# Nanobody variants against a DUF2524 family protein

The target is a DUF2524 family protein from Bacillales.

Target sequence: MATRQSVDHFLEQCEGALHFAEFEFNEASRQEHYDDEQFQNSQRYIEEALTDMEQLYASSNDQQREMLSRMKQQLNQLKNEMILLQH

Starting nanobody, numbered sequentially along the chain: QLQLVESGGGLVQAGGSLRLSCTASGFTFEMGWFRQGPGKEREFVASISASGGSTYYADSVKGRFTISRDNAKNTLYLQMNSLKSEDTAVYYCATARSYLGDYDDPGYYSYWGKGTRVTVSS

Folding the sequences together gives this model.
């Protein structure tokens, strides 16, 4: 099919993964219902989002790039917090 | 292994309504509904982004069908109103593996349910 995903659609996918990772981070941080596999999955999903985001920058206008950059900041912030929690 | 289980199919009169459900065993990216009618190839019906913020519909169902999801329950829904005989099909729940892909392309979706049958009588 010829229909293509937009930056908005990609960002909706990122929001889903971000919320999942925030949940896993909060569970691990409080040591409640901690699931090591799901925590690691959420880290992997964040890394995949950051990688795929690079594909979109070249074809994005200024407003779209600003939205991607804001999501990138959120993803990187949580990524770093999750790494620090494991150390 | 991620599993998808559909429910809610059945026999309904034309003009009637049905609500399909699909429960996933874990976190899912984009989810979609596809259908395969008698003697036809599988076709796209509707899809919804991982967050639930974006929805897409095949032209043949726009205005009649509503896709939604409840991420707290890992459950996808399809509300089907104003049903027609051409809506008779096996309806499949599917979920994507990644952030990027064409939402109406079956190849974007890596996990599939076994389907639930919808029959619309005249």
């Amino acid at each position: 099919m010829a229909t293509r995903q937009s930056v908005d659609h990609f960002l909706e996918q990122c929001e889903g993964a971000l919320h999942f990772a925030e949940f896993e981070f909060n569970e691990a941080s409080r040591q409640e219902h901690y699931d090591d596999e799901q925590f690691q999955n959420s880290q992997r999903y964040i890394e995949e989002a950051l990688t795929d985001m690079e594909q979109l920058y070249a074809s994005s206008n200024d407003q779209q790039r600003e939205m991607l950059s804001r999501m990138k900041q959120q993803l990187n912030q949580l990524k770093n917090e999750m790494i620090l929690l494991q150390h | 292994q991620l599993q998808l289980v559909e429910s809610g199919g059945g026999l309904v009169q034309a003009g009637g309504s049905l609500r399909l459900s699909c429960t996933a065993s874990g976190f899912t990216f984009e989810m979609g509904w596809f259908r395969q009618g008698p003697g036809k190839e599988r076709e796209f019906v509707a899809s919804i982004s991982a967050s639930g913020g974006s929805t897409y519909y095949a032209d043949s169902v726009k205005g009649r069908f509503t896709i939604s999801r409840d991420n707290a329950k890992n459950t996808l829904y399809l509300q089907m109103n104003s049903l027609k005989s051409e809506d008779t099909a096996v309806y499949y729940c599917a979920t994507a593996r990644s952030y990027l892909g064409d939402y109406d392309d079956p190849g974007y979706y890596s996990y599939w349910g076994k389907g639930t049958r919808v029959t619309v009588s005249s």

All structures and effects on binding are computed rather than measured, and reflect how a structure prediction model judges each interface.

## Contacts around target Glu12 and Phe20

After S49H, the binder is predicted to show a large loss in affinity relative to the starting design. Binder Ser49 rests against target Glu12, and with histidine in its place the nanobody cannot be positioned reliably. The imidazole ring may be too bulky for a site so close to the target helix. The starting design remains the current lead.

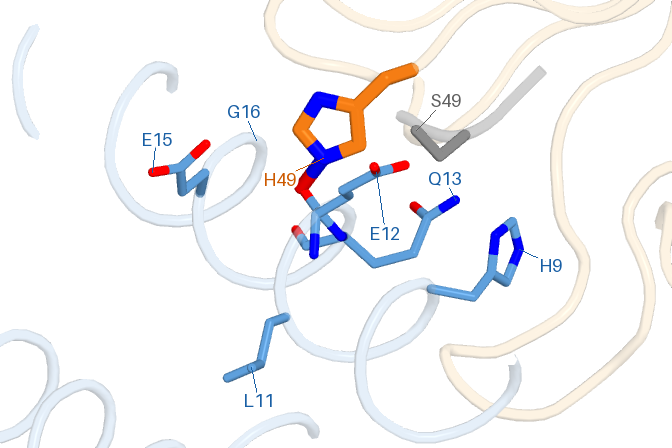
S49H beside target His9, Glu12 and Gln13, with the old side chain in gray, the new one in orange and target residues in blue. These views use one predicted model apiece and draw its polar contacts as dashes; the text counts only contacts that most of the models share.

With S54E+Y103N, modelled binding gets much worse, and the mutant is set aside. Binder Ser54 only grazes target His9 and Glu12, while binder Tyr103 lies against target Thr3. The mutant has no dependable binding geometry. A glutamate near Glu12 could be repelled, and asparagine offers Thr3 less surface than tyrosine does, but the effects cannot be separated.

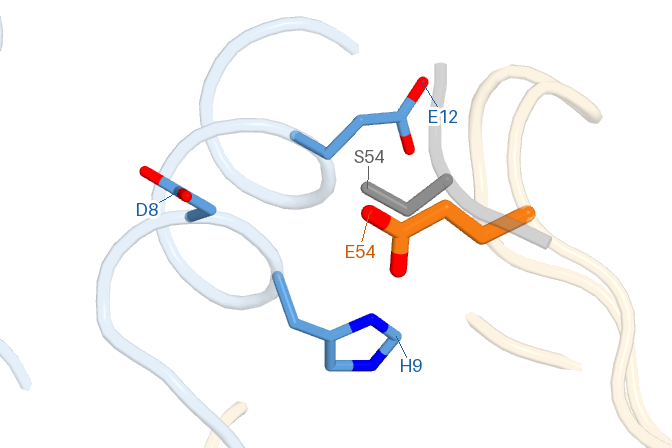
The S54E edit near target Asp8, His9 and Glu12.

The F27L+L100K mutant is expected to bind far more weakly than the current lead. Binder Phe27 covers target Gly16, Ala17, Phe20 and Tyr45, and binder Leu100 meets target Phe10, Asp52 and Leu56. No convincing complex forms after the edits, and neither is kept. Leucine probably fills the first patch less well, and lysine brings charge to a largely nonpolar site, despite the nearby Asp52.

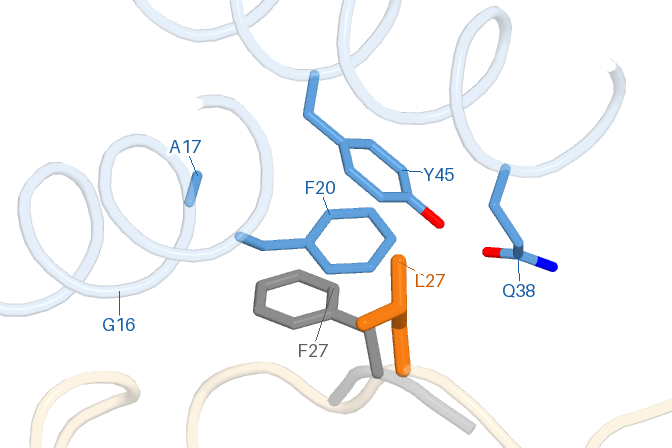
F27L overlaid on the earlier design's pose, with target Gly16, Ala17, Phe20 and Tyr45.

## The CDR3 loop and the target's N-terminal region

After D104Y, the binder shows approximate parity in predicted affinity with the current lead, which keeps its aspartate. Binder Asp104 hydrogen-bonds to target Thr3, whereas the tyrosine finds no lasting partner. That bond appears to contribute little, as is common for polar contacts with a terminal loop.

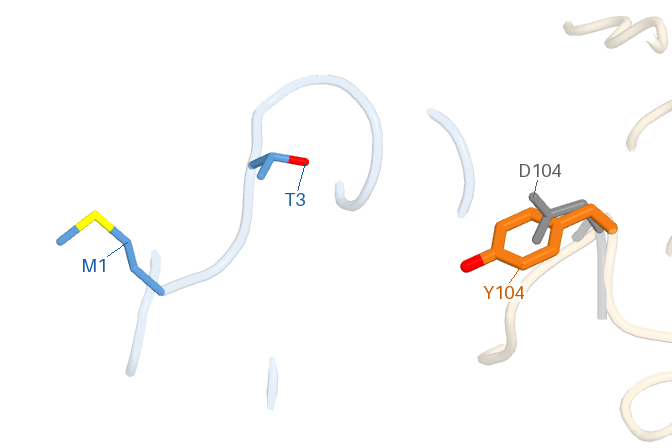
D104Y alongside target Met1 and Thr3.

For Y99I+D102H, computed binding gets worse, so the pair is not retained. Binder Tyr99 contacts target Phe10, Gln13, Cys14, Ala17, Tyr45, Glu48 and Ala49 and hydrogen-bonds to the Tyr45 backbone. Ile99 keeps only Phe10, Gln13 and Ala49 of these, adding Asp52 and a backbone hydrogen bond to Gln5. Binder residue 102 shifts from target Thr3 to Arg4. Elsewhere, binder Phe29 reaches target Ala17, and binder Glu30 loses its backbone bond to target Gln13. Poorer filling of the site around residue 99 is a plausible cause, although His102 may share the responsibility.

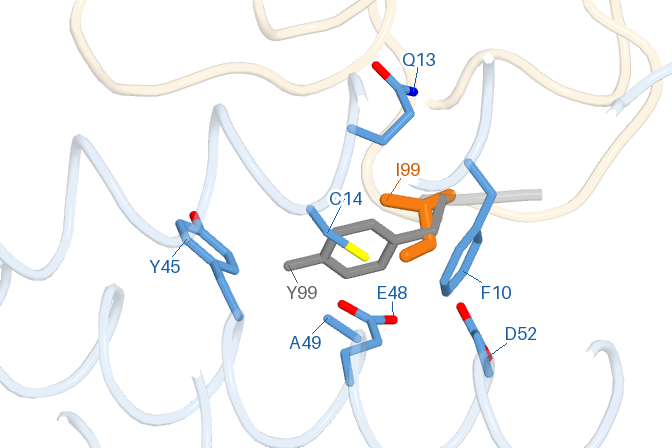
Y99I among target Phe10, Gln13, Cys14, Ala49 and Asp52.

The Y99L+D102N mutant is predicted to bind better and becomes the current lead. Binder Leu99 retains target Phe10, Gln13, Cys14, Glu48 and Ala49, gives up Ala17 and Tyr45, and bonds through its backbone to Gln5. Binder Asn102 only brushes target Thr3 and Arg4. Binder Phe29 gains target Gln13 and Ala17, while binder Glu30 again loses its backbone bond and binder Arg97 approaches the like-charged target Arg44. Unlike isoleucine, leucine preserves the Cys14 and Glu48 contacts, suggesting that branching farther from the backbone fits better. The two mutants also differ at position 102, however, so leucine cannot take sole credit.

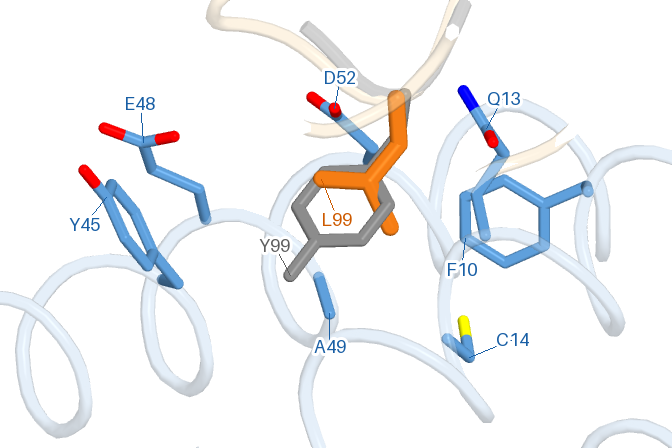
Y99L among target Phe10, Gln13, Cys14, Glu48 and Ala49.

## The polar rim

After G53K, the binder is expected to lose affinity relative to the current lead, and glycine stays. The backbone of binder Gly53 hydrogen-bonds to target Glu12. Lys53 instead lies along Glu12 and Glu15 and forms a salt bridge with the latter, while binder Ser51 loses a bond to the Glu12 backbone. The new charge pair apparently does not repay the disturbance to these close hydrogen bonds.

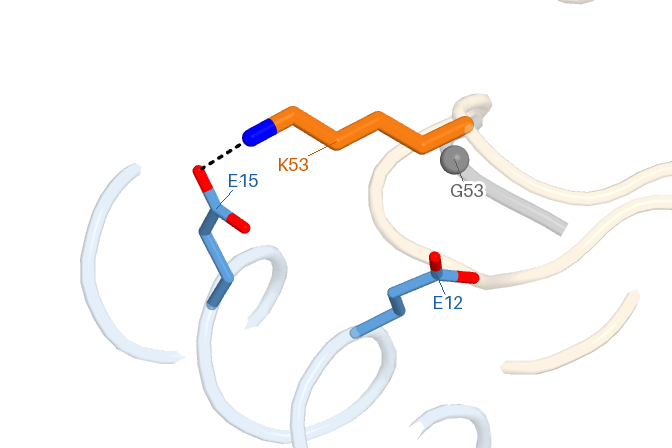
G53K facing target Glu12 and Glu15.

When it comes to D104S+Y108F, predicted binding stays about where it was, and the current lead is unchanged. Neither aspartate nor serine at binder position 104 holds a steady contact here. Binder Tyr108 hydrogen-bonds to target Gln13, which phenylalanine, lacking the hydroxyl, hardly reaches. That bond seems dispensable in this setting.

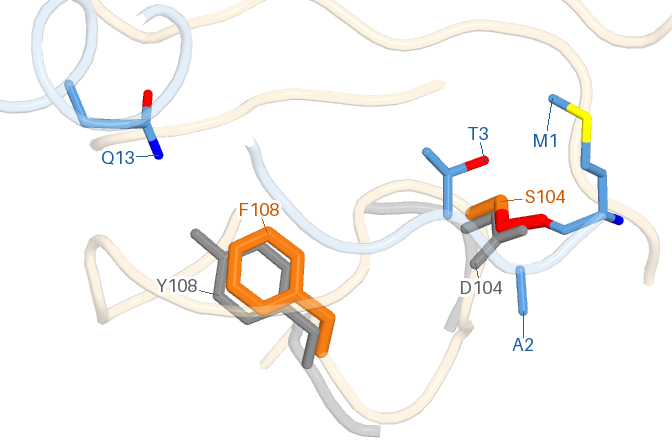
D104S+Y108F with target Met1, Ala2, Thr3 and Gln13.

The D104Y mutant, now built on the lead carrying Leu99 and Asn102, is modelled as binding about equally well and is not adopted. Neither the old nor the new side chain engages the target persistently, which probably explains why exchanging a charge for an aromatic ring matters so little.

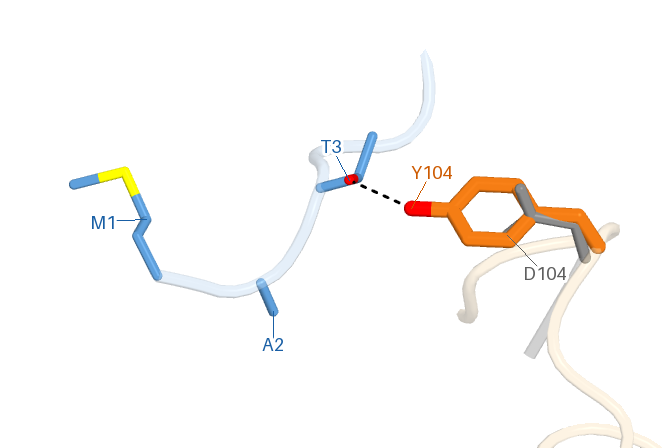
D104Y near target Met1, Ala2 and Thr3.

## The helical face and its neighboring loop

After F27Y, predicted affinity falls far below that of the current lead. The ring of binder Phe27 sits on target Gly16, Ala17, Phe20 and Tyr45, and adding just a hydroxyl leaves the complex without a trustworthy arrangement. This patch likely offers neither room nor a hydrogen-bond partner for the polar group. Phenylalanine is retained.

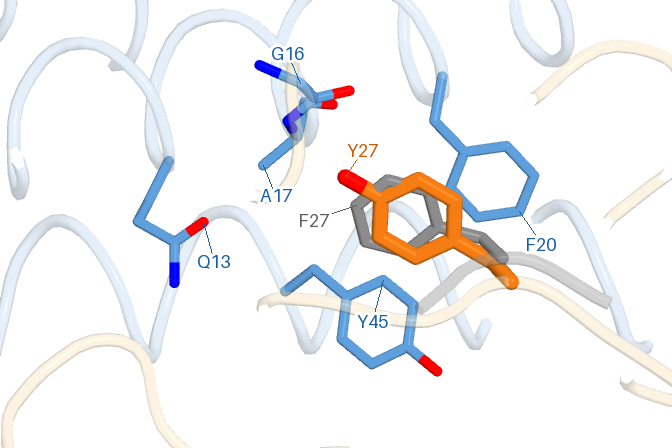
F27Y against target Gly16, Ala17, Phe20 and Tyr45.

With E30L+S49N, computed binding gets much worse, and both edits are dropped. Binder Glu30 touches and hydrogen-bonds to target His9, while binder Ser49 adjoins target Glu12. The mutant's placement is too uncertain to define new contacts. Leucine cannot replace the carboxylate's hydrogen bond, and asparagine may crowd position 49, as proposed for histidine.

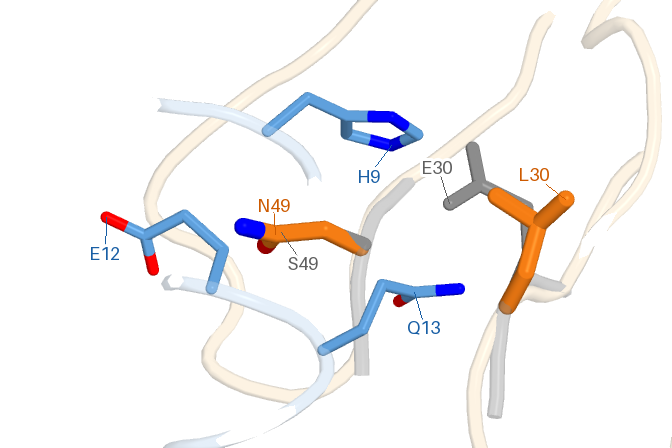
E30L+S49N superimposed on the earlier design's pose, with target His9, Glu12 and Gln13.

The L99Y+G101D mutant is predicted to bind far worse, with no well-defined docking, and the current lead stands. In that lead, binder Leu99 and Gly101 both make backbone hydrogen bonds to target Gln5. Because Tyr99 is compatible with a defined complex in the starting design, suspicion falls more on Asp101, which could restrict a loop shape that glycine allows. That edit is not tested alone.

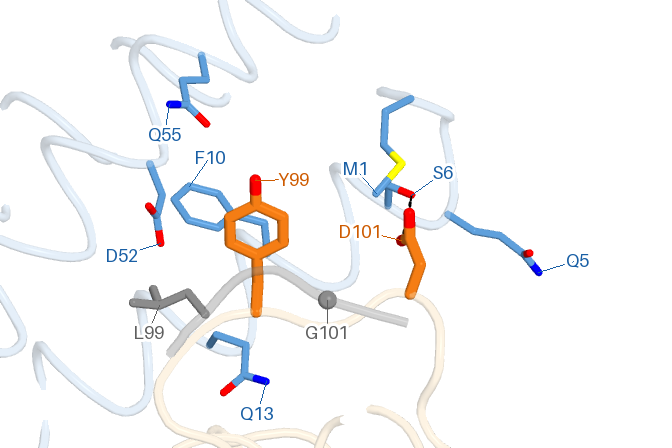
L99Y+G101D with target Gln5, Phe10, Gln13 and Asp52.

After N102W, the binder shows a large loss in modelled affinity, and the edit is discarded. Binder Asn102 makes only glancing contact with target Thr3 and Arg4, yet the tryptophan mutant has no reliable bound position. Lost contacts do not explain this result. The large indole may instead collide with the target's N-terminal loop or distort CDR3.

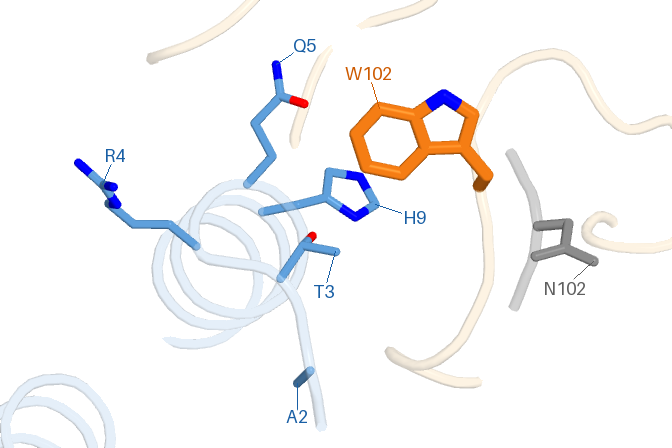
N102W beside target Thr3, Arg4, Gln5 and His9.

For F27P+R97Y, expected binding gets far worse, and the current lead is kept. Replacing binder Arg97 should relieve repulsion from target Arg44, but proline removes the binder ring that covers target Gly16, Ala17, Phe20 and Tyr45 and also constrains the backbone. No credible complex emerges. Position 27 is the likelier cause, given its sensitivity to tyrosine, though the effect of Tyr97 is unresolved.

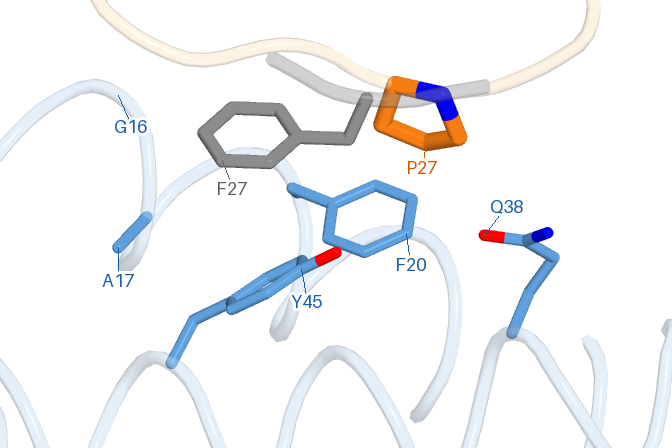
F27P placed on the earlier design's pose, with target Gly16, Ala17, Phe20 and Tyr45.

## Contacts around target Gln13 and Tyr45

The A50N mutant is computed to bind worse and is not carried forward. Binder residue 50 keeps its backbone hydrogen bond to target Gln13, but its packing moves from Gln13 to Gly16. Neighboring binder Ser51 loses its hydrogen bonds to the target Glu12 backbone and its contact with Glu15, although binder Ser54 gains target His9. The larger side chain seems to push CDR2 out of register with the helix.

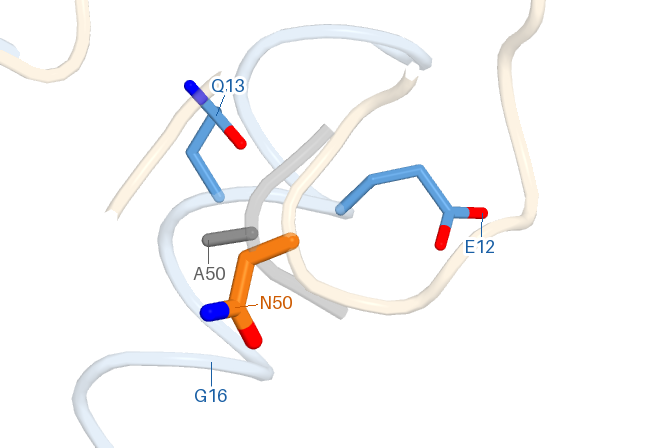
A50N next to target Glu12, Gln13 and Gly16.

After F29Y, the binder shows a predicted gain in affinity, and this mutant becomes the current lead. Binder Phe29 contacts target Gln13, Ala17 and Tyr45. Tyr29 lets go of Ala17, keeps the others and adds a hydrogen bond to target Glu48, while binder Glu30 gains one to target Gln13. These polar links plausibly account for the gain, since the added hydroxyl has an acceptor within reach.

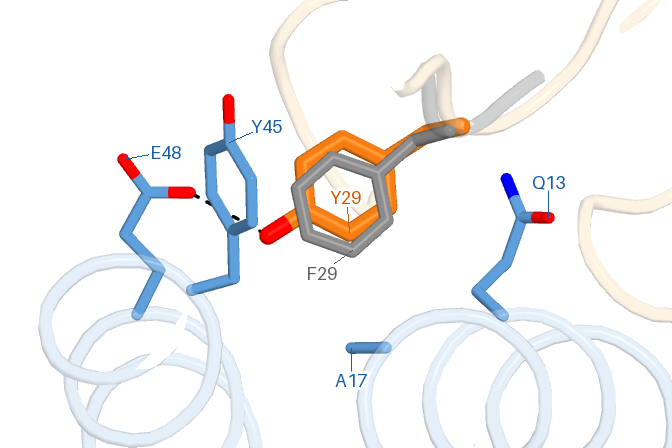
F29Y with target Gln13, Ala17, Tyr45 and Glu48.

When it comes to E30L+Y56H, modelled binding gets much worse, and neither edit is kept. Binder Glu30 now hydrogen-bonds to target His9 and Gln13, and binder Tyr56 leans on His9. The mutant cannot be placed with confidence. Both mutants containing Leu30 fare very poorly, which points to a need for the glutamate, although each carries a second edit that could also be harmful.

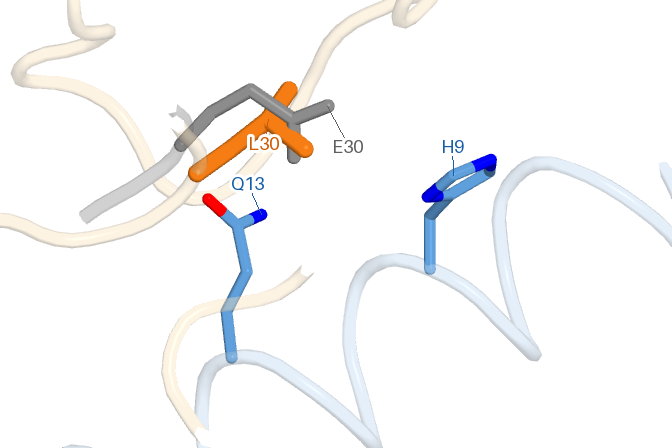
The E30L edit opposite target His9 and Gln13.

The F27M+Y29L mutant is predicted to bind far more weakly, leaving the current lead in place. Binder Met27 still reaches target Gly16 and Phe20 but loses Ala17 and Tyr45. Binder Leu29 touches Ala17 and Tyr45, without the tyrosine's Gln13 contact or Glu48 hydrogen bond. Flexible methionine is probably a poor substitute for a flat ring, though the change at position 29 may contribute.

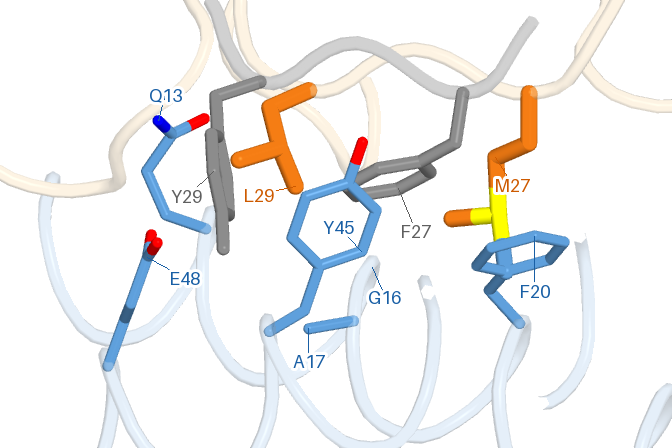
F27M+Y29L with target Gly16, Ala17, Phe20, Tyr45 and Glu48.

After Y29V+N102D, the binder is expected to gain affinity over the current lead, and both edits are kept. Binder Val29 touches only target Tyr45, giving up Gln13 and the Glu48 bond. Binder Asp102, unlike the disengaged asparagine, rests on target Thr3 and hydrogen-bonds to the Arg4 backbone. Binder Tyr103 gains target His9, while binder Gly53 loses its bond to target Glu12 and binder Leu99 its contact with target Glu48. Firmer anchoring of the target's N-terminal loop may outweigh these losses, or compact valine may itself fit well; the pair does not distinguish these possibilities.

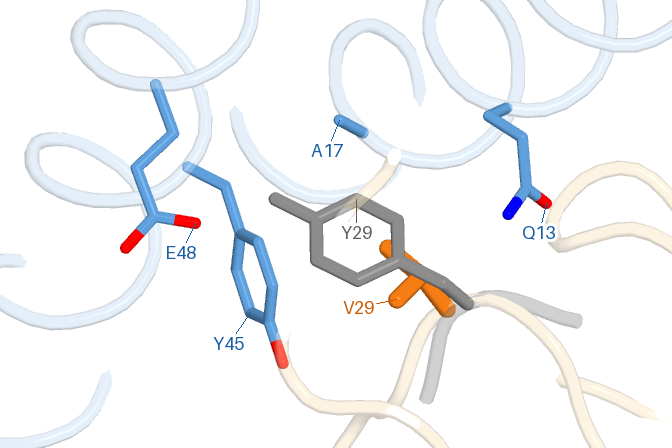
The Y29V edit near target Gln13, Ala17, Tyr45 and Glu48.

## The interface as a whole

The Y29V+N102D mutant is the best of the series. Because position 102 returns to aspartate, it differs from the start only by F29V+Y99L. Its predicted binding is far better than that of the starting design, and its interface is modelled with confidence.

Final sequence: QLQLVESGGGLVQAGGSLRLSCTASGFTVEMGWFRQGPGKEREFVASISASGGSTYYADSVKGRFTISRDNAKNTLYLQMNSLKSEDTAVYYCATARSLLGDYDDPGYYSYWGKGTRVTVSS

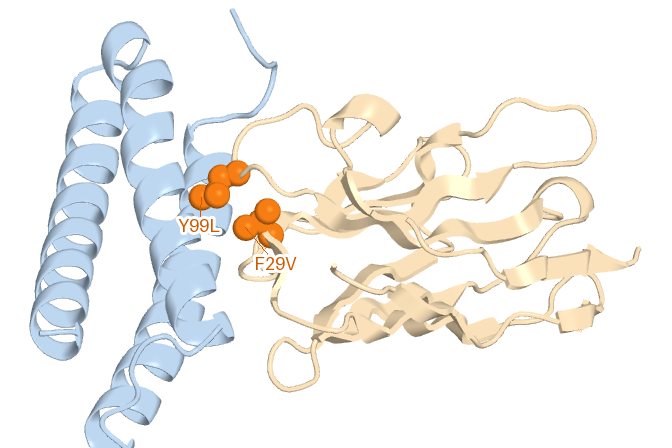
The whole final complex, with the target in pale blue, the binder in pale orange and side chains that differ from the start as orange spheres.

The predictions favor closely fitted nonpolar side chains against the target's helices. Binder position 27 prefers phenylalanine over target Gly16, Ala17, Phe20 and Tyr45, and every mutant that replaces it fares far worse. Binder Leu99 and Leu100 cover the surface around target Phe10. Position 29 is more permissive: tyrosine improves on phenylalanine, and valine serves in the best design alongside Asp102, with each touching target Tyr45.

Around this core, the predictions favor precise hydrogen bonding. Binder Glu30 engages target His9 and Gln13, binder Ala50 and Ser51 hold target Gln13 and Glu12, and binder Asp102 meets the backbone of target Arg4. Small residues are preferred at binder positions 49, 50 and 53, and probably at 101. Position 104 and the Tyr108 hydroxyl tolerate change where tested, although Asp104 forms a salt bridge with target Arg4 in the final complex. The changes to avoid are a hydroxyl on Phe27 or loss of its ring, added bulk where CDR2 meets the helix, tryptophan at position 102 and, on the weaker evidence of paired edits, leucine at position 30 or new charges at positions 54, 100 and 101.